Changing an antibody against a PqqD family chaperone

The target is an HPr-rel-A system PqqD family peptide chaperone from Oxalobacteraceae. The site combines several strands and a short loop with one face of a neighbouring helix. The binder is an antibody Fv, and residues are numbered sequentially along each chain. Every structure and binding effect here is computed, and none is measured.

Target sequence: MSKPMIWHIISPLSLHMRVWGNEAVAYDALSGNTHLLSLAAAQVLAKIREAPAHAASLAQVLTDLAPGESIDESHAKLEAILAELAGIFLITPAAP

Starting antibody: VH: EVQLVESGGGLIQPGGSLRLSCVVSGFTSKKYFDSWIRQAPGKGLEWVSVIYDDGDTYYADSVKGRFTISRDSSQNTLYLQMNSLRAEDTAVYYCARESIFEAAWGQGTLVTVSS VL: DIQMTQSPSPLSASVGDRVTITCQASQDIYLFLNWYQQKPGKAPKLLIHDNDTLEAGVPSRFSGSGSGTDFTFTISSLQPEDIATYYCQQEYNGRWTFGGGTKVEIK

In silico complex, binder last:
Amino acid sequence: MSKPMIWHIISPLSLHMRVWGNEAVAYDALSGNTHLLSLAAAQVLAKIREAPAHAASLAQVLTDLAPGESIDESHAKLEAILAELAGIFLITPAAP
Amino acid sequence: EVQLVESGGGLIQPGGSLRLSCVVSGFTSKKYFDSWIRQAPGKGLEWVSVIYDDGDTYYADSVKGRFTISRDSSQNTLYLQMNSLRAEDTAVYYCARESIFEAAWGQGTLVTVSS
Amino acid sequence: DIQMTQSPSPLSASVGDRVTITCQASQDIYLFLNWYQQKPGKAPKLLIHDNDTLEAGVPSRFSGSGSGTDFTFTISSLQPEDIATYYCQQEYNGRWTFGGGTKVEIK
């Protein structure tokens, strides 16, 4: 069993988001970077901003958005979203 | 200094049409969206429509099919074409331009739909 | 559409009081919640976006908190110039809805 990962916002006070149609804009005040995110990615990010979260609870966000998708589709989508958000330095897995 | 100035409001009979205009100046952000929000006399705020920087548009159900939001080629004049007007469309209509960095609203233009 | 329910409305308080306004969404809107101030005869002004982020120039006595379906707007020490109607507004799915407003008056 792999170690459970708890995802955190790297800099919660520096992160700003606004919905932009069926997408969202995220601004990181520390880096000065602006990112365009899918609505699903923005909702995952918002959920992590509410509280640090395990992937299992984050998968529920995607299930709620698209209840007709298979479990495998939702997990693959979540993995891609987490990789995207981590790759642009908005989230990090828990460092104890 | 950011300014938004609405015009084109007035008195119209039910079933009529009006076109509102909003001239935007001084807005510095390059990524923004524009909105129309209305307020019936003595009532709260009601979102009407939004147009994004890529041209995508969204409408409240109460106005969909009757109202059309657009911009001129300069992106500095926002329009609201209002067709098939009803008494319940009577309100002050505000335009707004917003980005993640700044937001500015106009002072509104009154539309009265009455027999 | 997502319904936004504000309370109290109206609200009377004295200068210096802590004022609290609540807003409840009919579904989870995460943190996608804004607060507006509208003074009599004026256009609305955005005070707080993204639940708790103050707009530039907004005094620090204003704050927002909450998440999910339950949100709170606070004025830590009410000033005379804060007499206004305050609206919450959800921005969850790009189809904005506003709360009914809370008119804040001085006793």

The target's strands present H16, M17, R18, V19, W20, V25 and Y27, its loop includes G21, and its helix supplies A42, Q43, A46, K47, R49 and E50. Each variant is compared with the parent, meaning the best design so far.

1. Q: What happens with S to M at heavy-chain position 99, in CDR-H3, where the serine's backbone hydrogen-bonds to target R18? A: The variant scores below the parent and has no reliable modelled pose. Methionine keeps the same backbone atoms, so its longer side chain may be the problem.

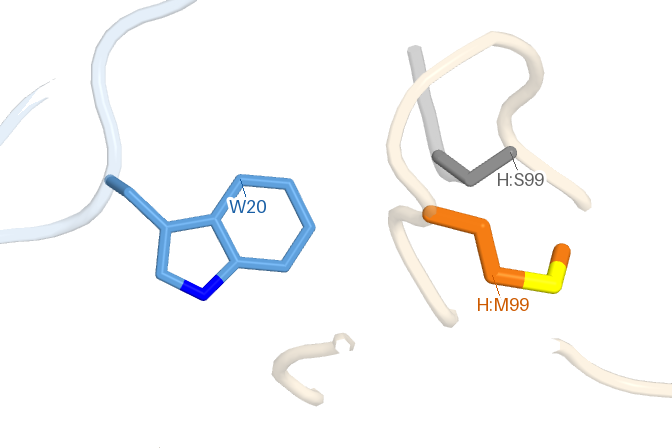
Heavy-chain S to M at position 99 near target W20, with the old side chain gray, the new one orange and target residues blue, as in all close-ups. In every panel, a dashed line is a polar contact in that particular model; the discussion ignores those that don't recur across predictions.

2. Q: Heavy-chain Y52, in CDR-H2, rests against target W20 and G21 and hydrogen-bonds to the G21 backbone. How does Y to F at position 52 fare? A: It is a predicted loss, with the antibody's placement uncertain. Phenylalanine keeps the ring but lacks the hydroxyl, which probably helps anchor the target's loop.

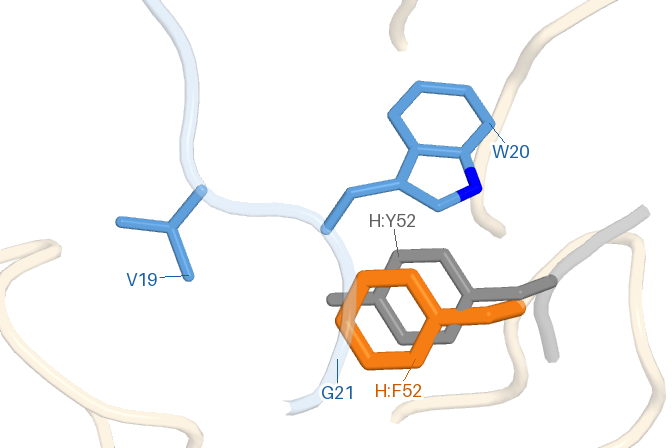
Heavy-chain Y to F at position 52, with target V19, W20 and G21.

3. Q: What about Y to L at light-chain position 30, where the CDR-L1 tyrosine touches target Q43, K47 and V61? A: This is predicted to be helpful and joins the parent. Leucine meets target Q43 and A46, suggesting that a compact hydrophobic side chain fits the helix better. Light-chain H49 gains contact with target R18, and the light-chain G68 backbone bonds to target E50. However, light-chain Y92 loses its hydrogen bond to target Q43, and heavy-chain D54 nears the like-charged target E23.

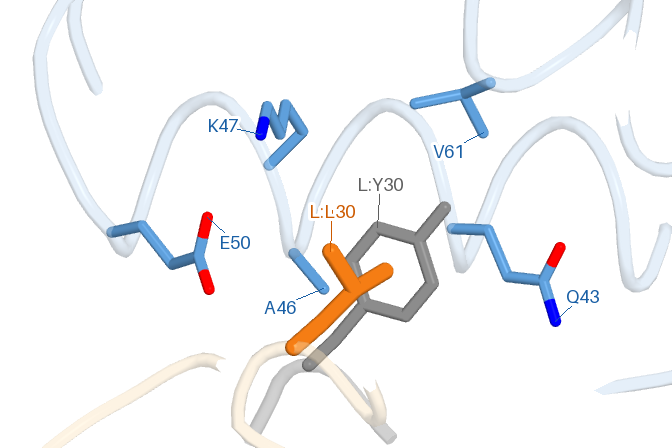
Light-chain Y to L at position 30, with target Q43, A46, K47, E50 and V61.

4. Q: Light-chain G94, in CDR-L3, only grazes target V19 and G21. What follows from G to H at position 94? A: The variant scores far below the parent, and no dependable pose emerges. There may be no room for a ring, or the loop may need glycine's backbone freedom.

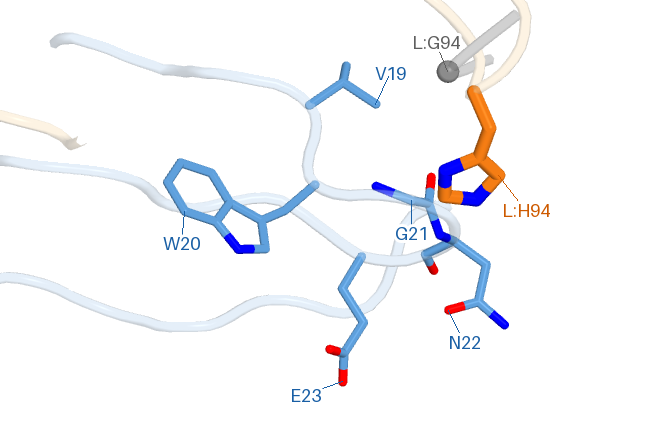
Light-chain G to H at position 94, laid onto the earlier design's pose beside target V19 to E23.

5. Q: Light-chain D50, in CDR-L2, touches target M17, hydrogen-bonds to its backbone and forms a salt bridge with target R49. What does D to Y at position 50 do? A: It brings a large predicted loss and leaves the pose unresolved. Tyrosine is probably too bulky for this spot between strand and helix.

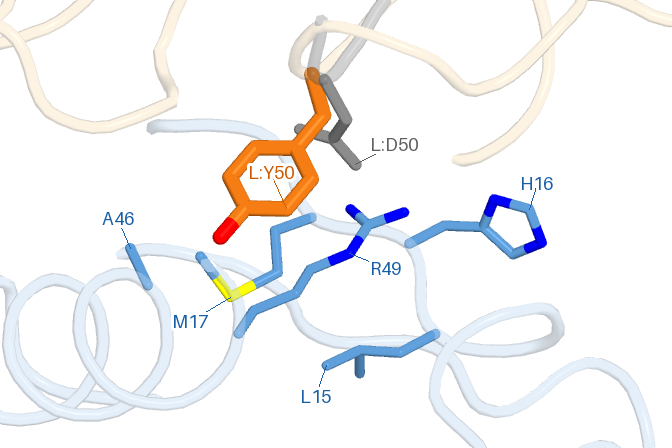
Light-chain D to Y at position 50, with target H16, M17, A46 and R49.

6. Q: Heavy-chain I100, in CDR-H3, lies against target H16, M17, R18, V25 and Y27. How does I to V at position 100 compare? A: It is expected to hurt badly, and the complex cannot be modelled with confidence. Valine is just one carbon smaller, which suggests that this patch needs precise filling.

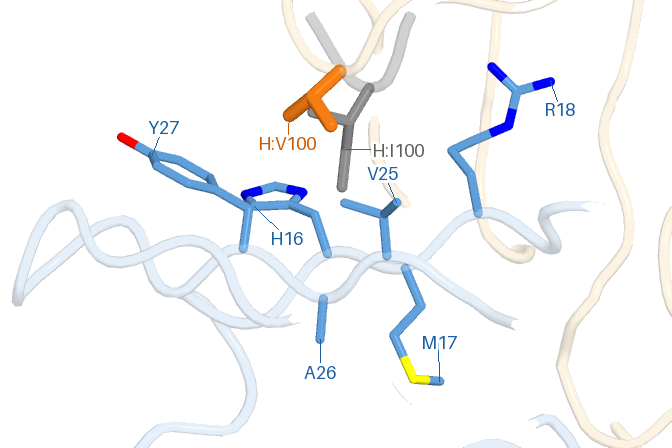
Heavy-chain I to V at position 100, laid onto the earlier design's pose among target H16, M17, R18, V25 and Y27.

7. Q: What comes of E to D at heavy-chain position 98, a CDR-H3 salt-bridge partner of target R18? A: The change is predicted to be harmless but no real gain, so the parent stays. Aspartate touches R18 and keeps the bridge, suggesting that either acid can reach this flexible arginine. Elsewhere, light-chain Y92 regains its hydrogen bond to target Q43 while light-chain G68 loses its bond to target E50.

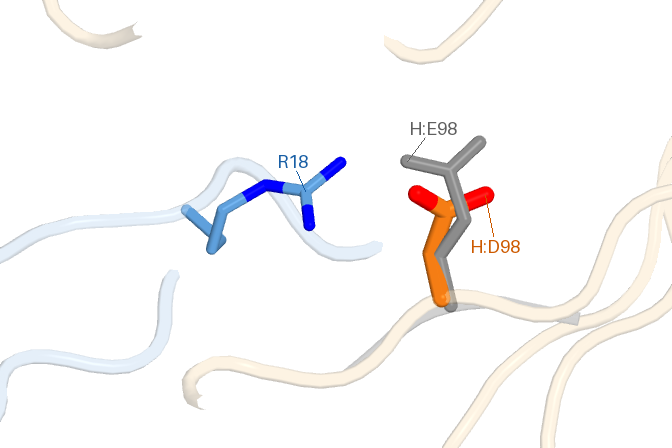
Heavy-chain E to D at position 98, with target R18.

8. Q: What about Y to H at heavy-chain position 52, where tyrosine contacts target W20 and bonds to the G21 backbone? A: The predicted loss is large, with no trustworthy pose. Histidine can form hydrogen bonds, but its smaller ring probably reproduces neither tyrosine's reach nor its packing.

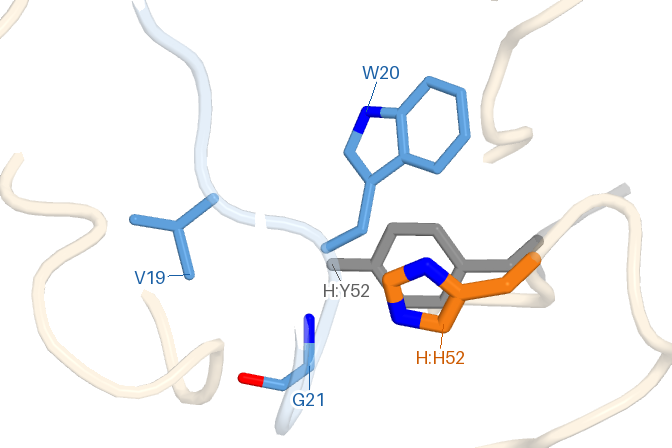
Heavy-chain Y to H at position 52, with target V19, W20 and G21.

9. Q: What happens with D to G at light-chain position 50, where aspartate engages target M17 and R49? A: The variant scores above the parent and replaces it. Glycine only brushes those two residues, giving up the hydrogen bond and salt bridge, while light-chain T53 gains a hydrogen bond to target H16. Taken with the tyrosine result, this suggests a tight spot where space is worth more than aspartate's polar contacts.

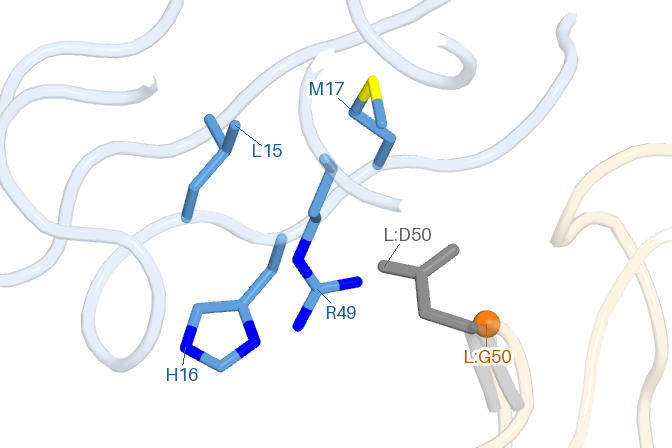
Light-chain D to G at position 50, with target L15, H16, M17 and R49.

10. Q: Heavy-chain Y52 still meets target W20 and G21. How does Y to F at position 52 fare in this parent? A: It is again predicted to be harmful. Phenylalanine touches both residues but makes no bond to the G21 backbone. Heavy-chain D53 also loses its hydrogen bond to target W20, and new backbone bonds from heavy-chain Y32 and light-chain Y92 apparently do not compensate. All three trials here point to a need for both tyrosine's ring and its hydroxyl.

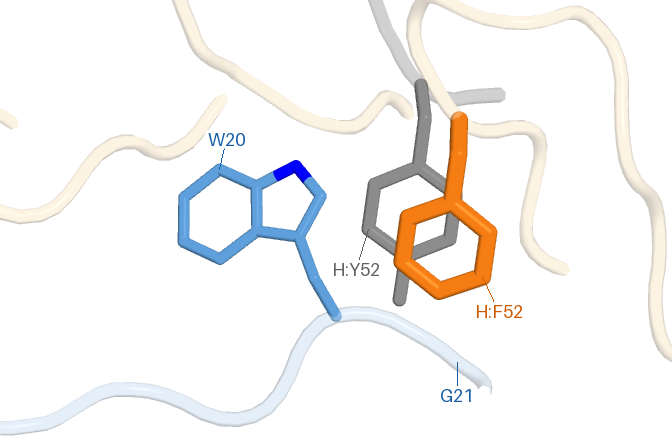
Heavy-chain Y to F at position 52, with target W20 and G21.

11. Q: Heavy-chain F33, in CDR-H1, sits against target W20. What is the effect of F to I at position 33? A: The variant scores well below the parent. Isoleucine still touches W20, but heavy-chain Y52 and D53 lose their hydrogen bonds to target G21 and W20. A flat ring may hold the tryptophan and neighbouring loop in a way that a branched side chain cannot.

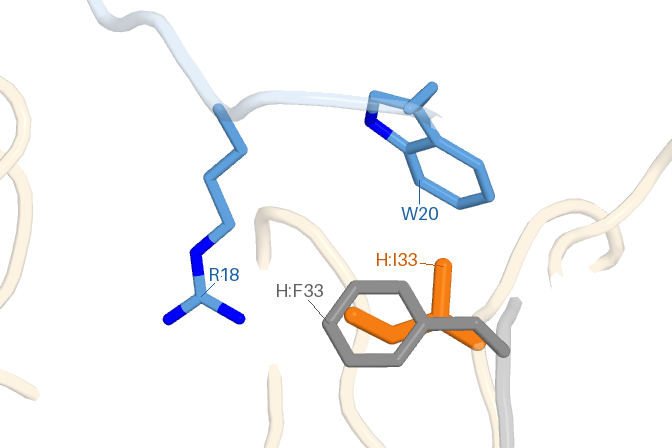
Heavy-chain F to I at position 33, with target R18 and W20.

12. Q: What about F to D at light-chain position 32, where the CDR-L1 ring contacts target V19 and A46? A: This is predicted to be very harmful, and no firm pose is found. Aspartate would put a charge against a hydrophobic patch, probably losing both packing and favourable contact with water.

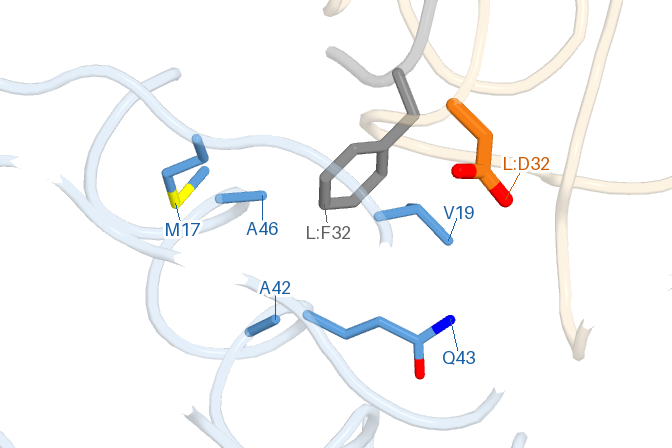
Light-chain F to D at position 32, with target M17, V19, A42, Q43 and A46.

13. Q: Light-chain T53, in CDR-L2, touches and hydrogen-bonds to target H16. What does T to I at position 53 bring? A: It brings a large predicted gain and is carried forward. Isoleucine lies against H16 without the hydrogen bond. Light-chain H49 now touches that histidine too, and light-chain F32 regains contact with target Q43. Covering the histidine ring with nonpolar surface seems worth more than a bond that water could also supply.

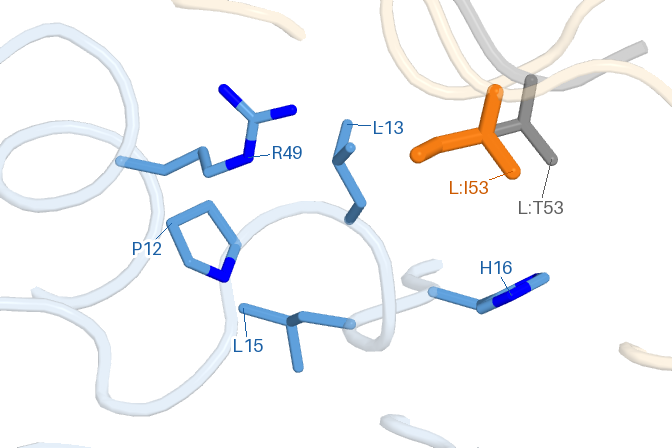
Light-chain T to I at position 53, with target P12, L13, L15, H16 and R49.

14. Q: How does L to V at light-chain position 31 fare, where the CDR-L1 leucine meets target R49 and E50? A: It scores far below the parent. Valine reaches only E50, and light-chain F32 loses contact with target A42 and Q43. Leucine's length probably helps seat this loop along the helix.

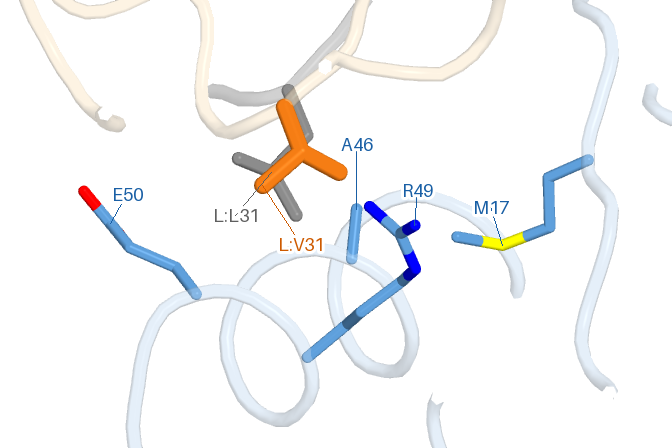
Light-chain L to V at position 31, with target M17, A46, R49 and E50.

15. Q: What follows from I to P at heavy-chain position 100, where isoleucine spans target H16, M17, R18, V25 and Y27? A: A large loss is predicted, and the binding pose is uncertain. Proline has less reach and restricts the backbone, so it may both underfill the patch and distort CDR-H3.

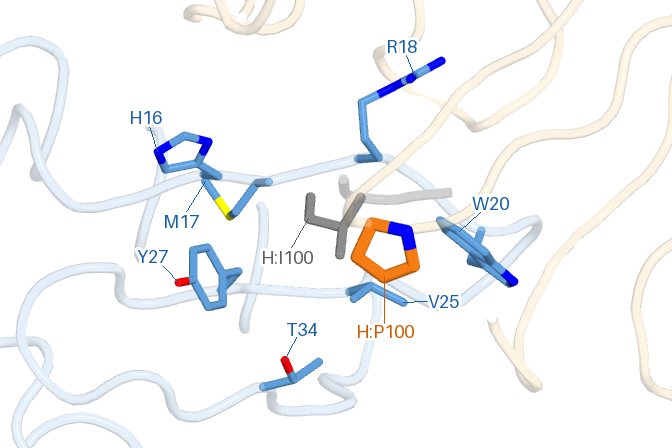
Heavy-chain I to P at position 100, laid onto the earlier design's pose near target H16, R18, V25 and Y27.

16. Q: What about F to Y at heavy-chain position 33, the ring beside target W20? A: It is expected to hurt. Tyrosine keeps the W20 contact and adds a hydrogen bond to target R18, so the contacts do not explain the result. Retaining a ring does appear less costly than isoleucine was in the earlier parent.

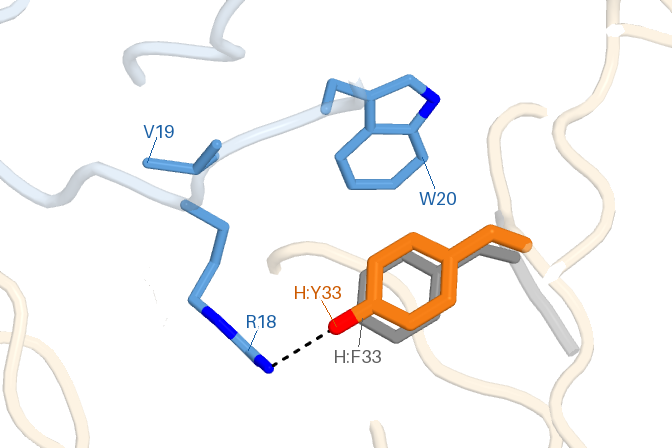
Heavy-chain F to Y at position 33, with target R18, V19 and W20.

17. Q: What does I to L at heavy-chain position 100 do on the strand surface from target H16 to Y27? A: The variant falls far below the parent in score. Leucine keeps H16, M17, R18 and Y27 but misses V25. Light-chain E91 loses its hydrogen bond to the target V19 backbone, and light-chain H49 leaves target H16. Since leucine matches isoleucine in size, and valine shares its branching near the backbone, the site seems to need both features.

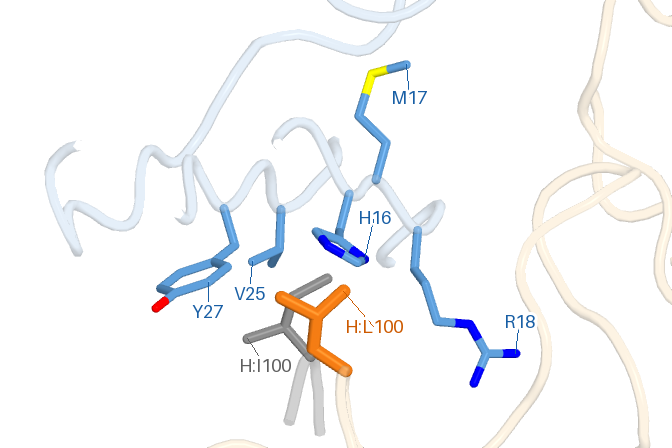
Heavy-chain I to L at position 100, with target H16, M17, R18, V25 and Y27.

18. Q: Heavy-chain Y58, in CDR-H2, touches target G21. What happens with Y to S at position 58? A: The variant scores level with the parent, which is retained. Serine makes no lasting target contact, and heavy-chain I100 loses touch with target Y27. The tyrosine's contact at the rim probably contributes little.

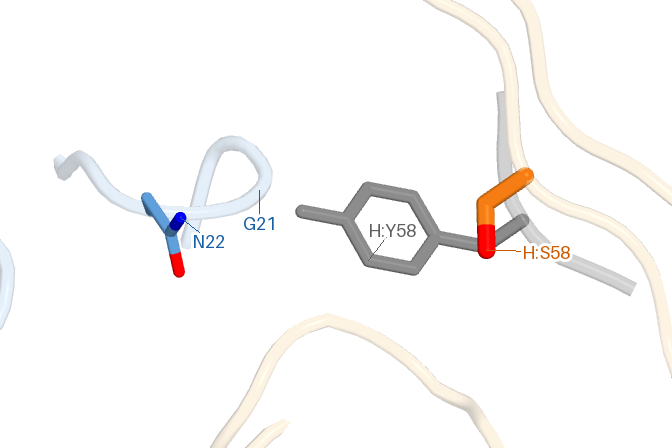
Heavy-chain Y to S at position 58, with target G21 and N22.

The best design comes from variant 13 and carries three light-chain changes: Y to L at position 30, D to G at position 50 and T to I at position 53. It scores far above the starting antibody, with a confidently predicted interface.

Final antibody: VH: EVQLVESGGGLIQPGGSLRLSCVVSGFTSKKYFDSWIRQAPGKGLEWVSVIYDDGDTYYADSVKGRFTISRDSSQNTLYLQMNSLRAEDTAVYYCARESIFEAAWGQGTLVTVSS VL: DIQMTQSPSPLSASVGDRVTITCQASQDILLFLNWYQQKPGKAPKLLIHGNDILEAGVPSRFSGSGSGTDFTFTISSLQPEDIATYYCQQEYNGRWTFGGGTKVEIK

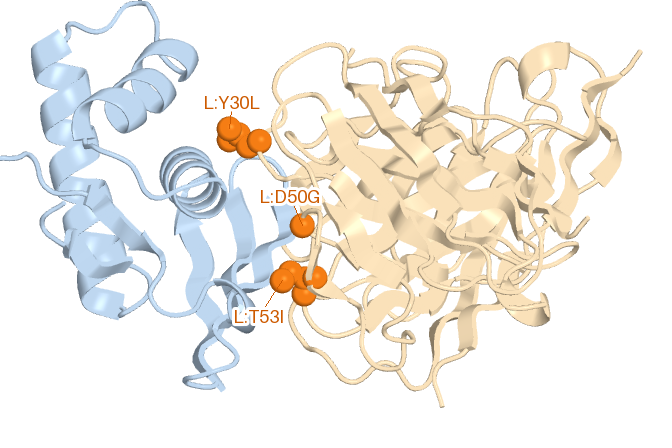
The whole final complex, with the target pale blue, the binder pale orange and side chains that differ from the start as orange spheres.

For this target, the predictions favor closely fitted hydrophobic side chains with a few polar anchors. On the heavy chain, they favor I100 across the target's strands, F33 against target W20, and Y52 reaching the target G21 backbone. Heavy-chain position 98 accepts either acid opposite target R18, which light-chain E91 also engages, while heavy-chain position 58 tolerates a small residue.

On the light chain, they favor L30 and L31 along the helix, F32 between helix and strand, and I53 against target H16. They disfavor bulk at light-chain positions 50 and 94 and heavy-chain position 99, a negative charge at light-chain position 32, and even conservative swaps at light-chain position 31 or heavy-chain positions 33, 52 and 100. In these models, an extra hydrogen bond or salt bridge is no substitute for a good fit.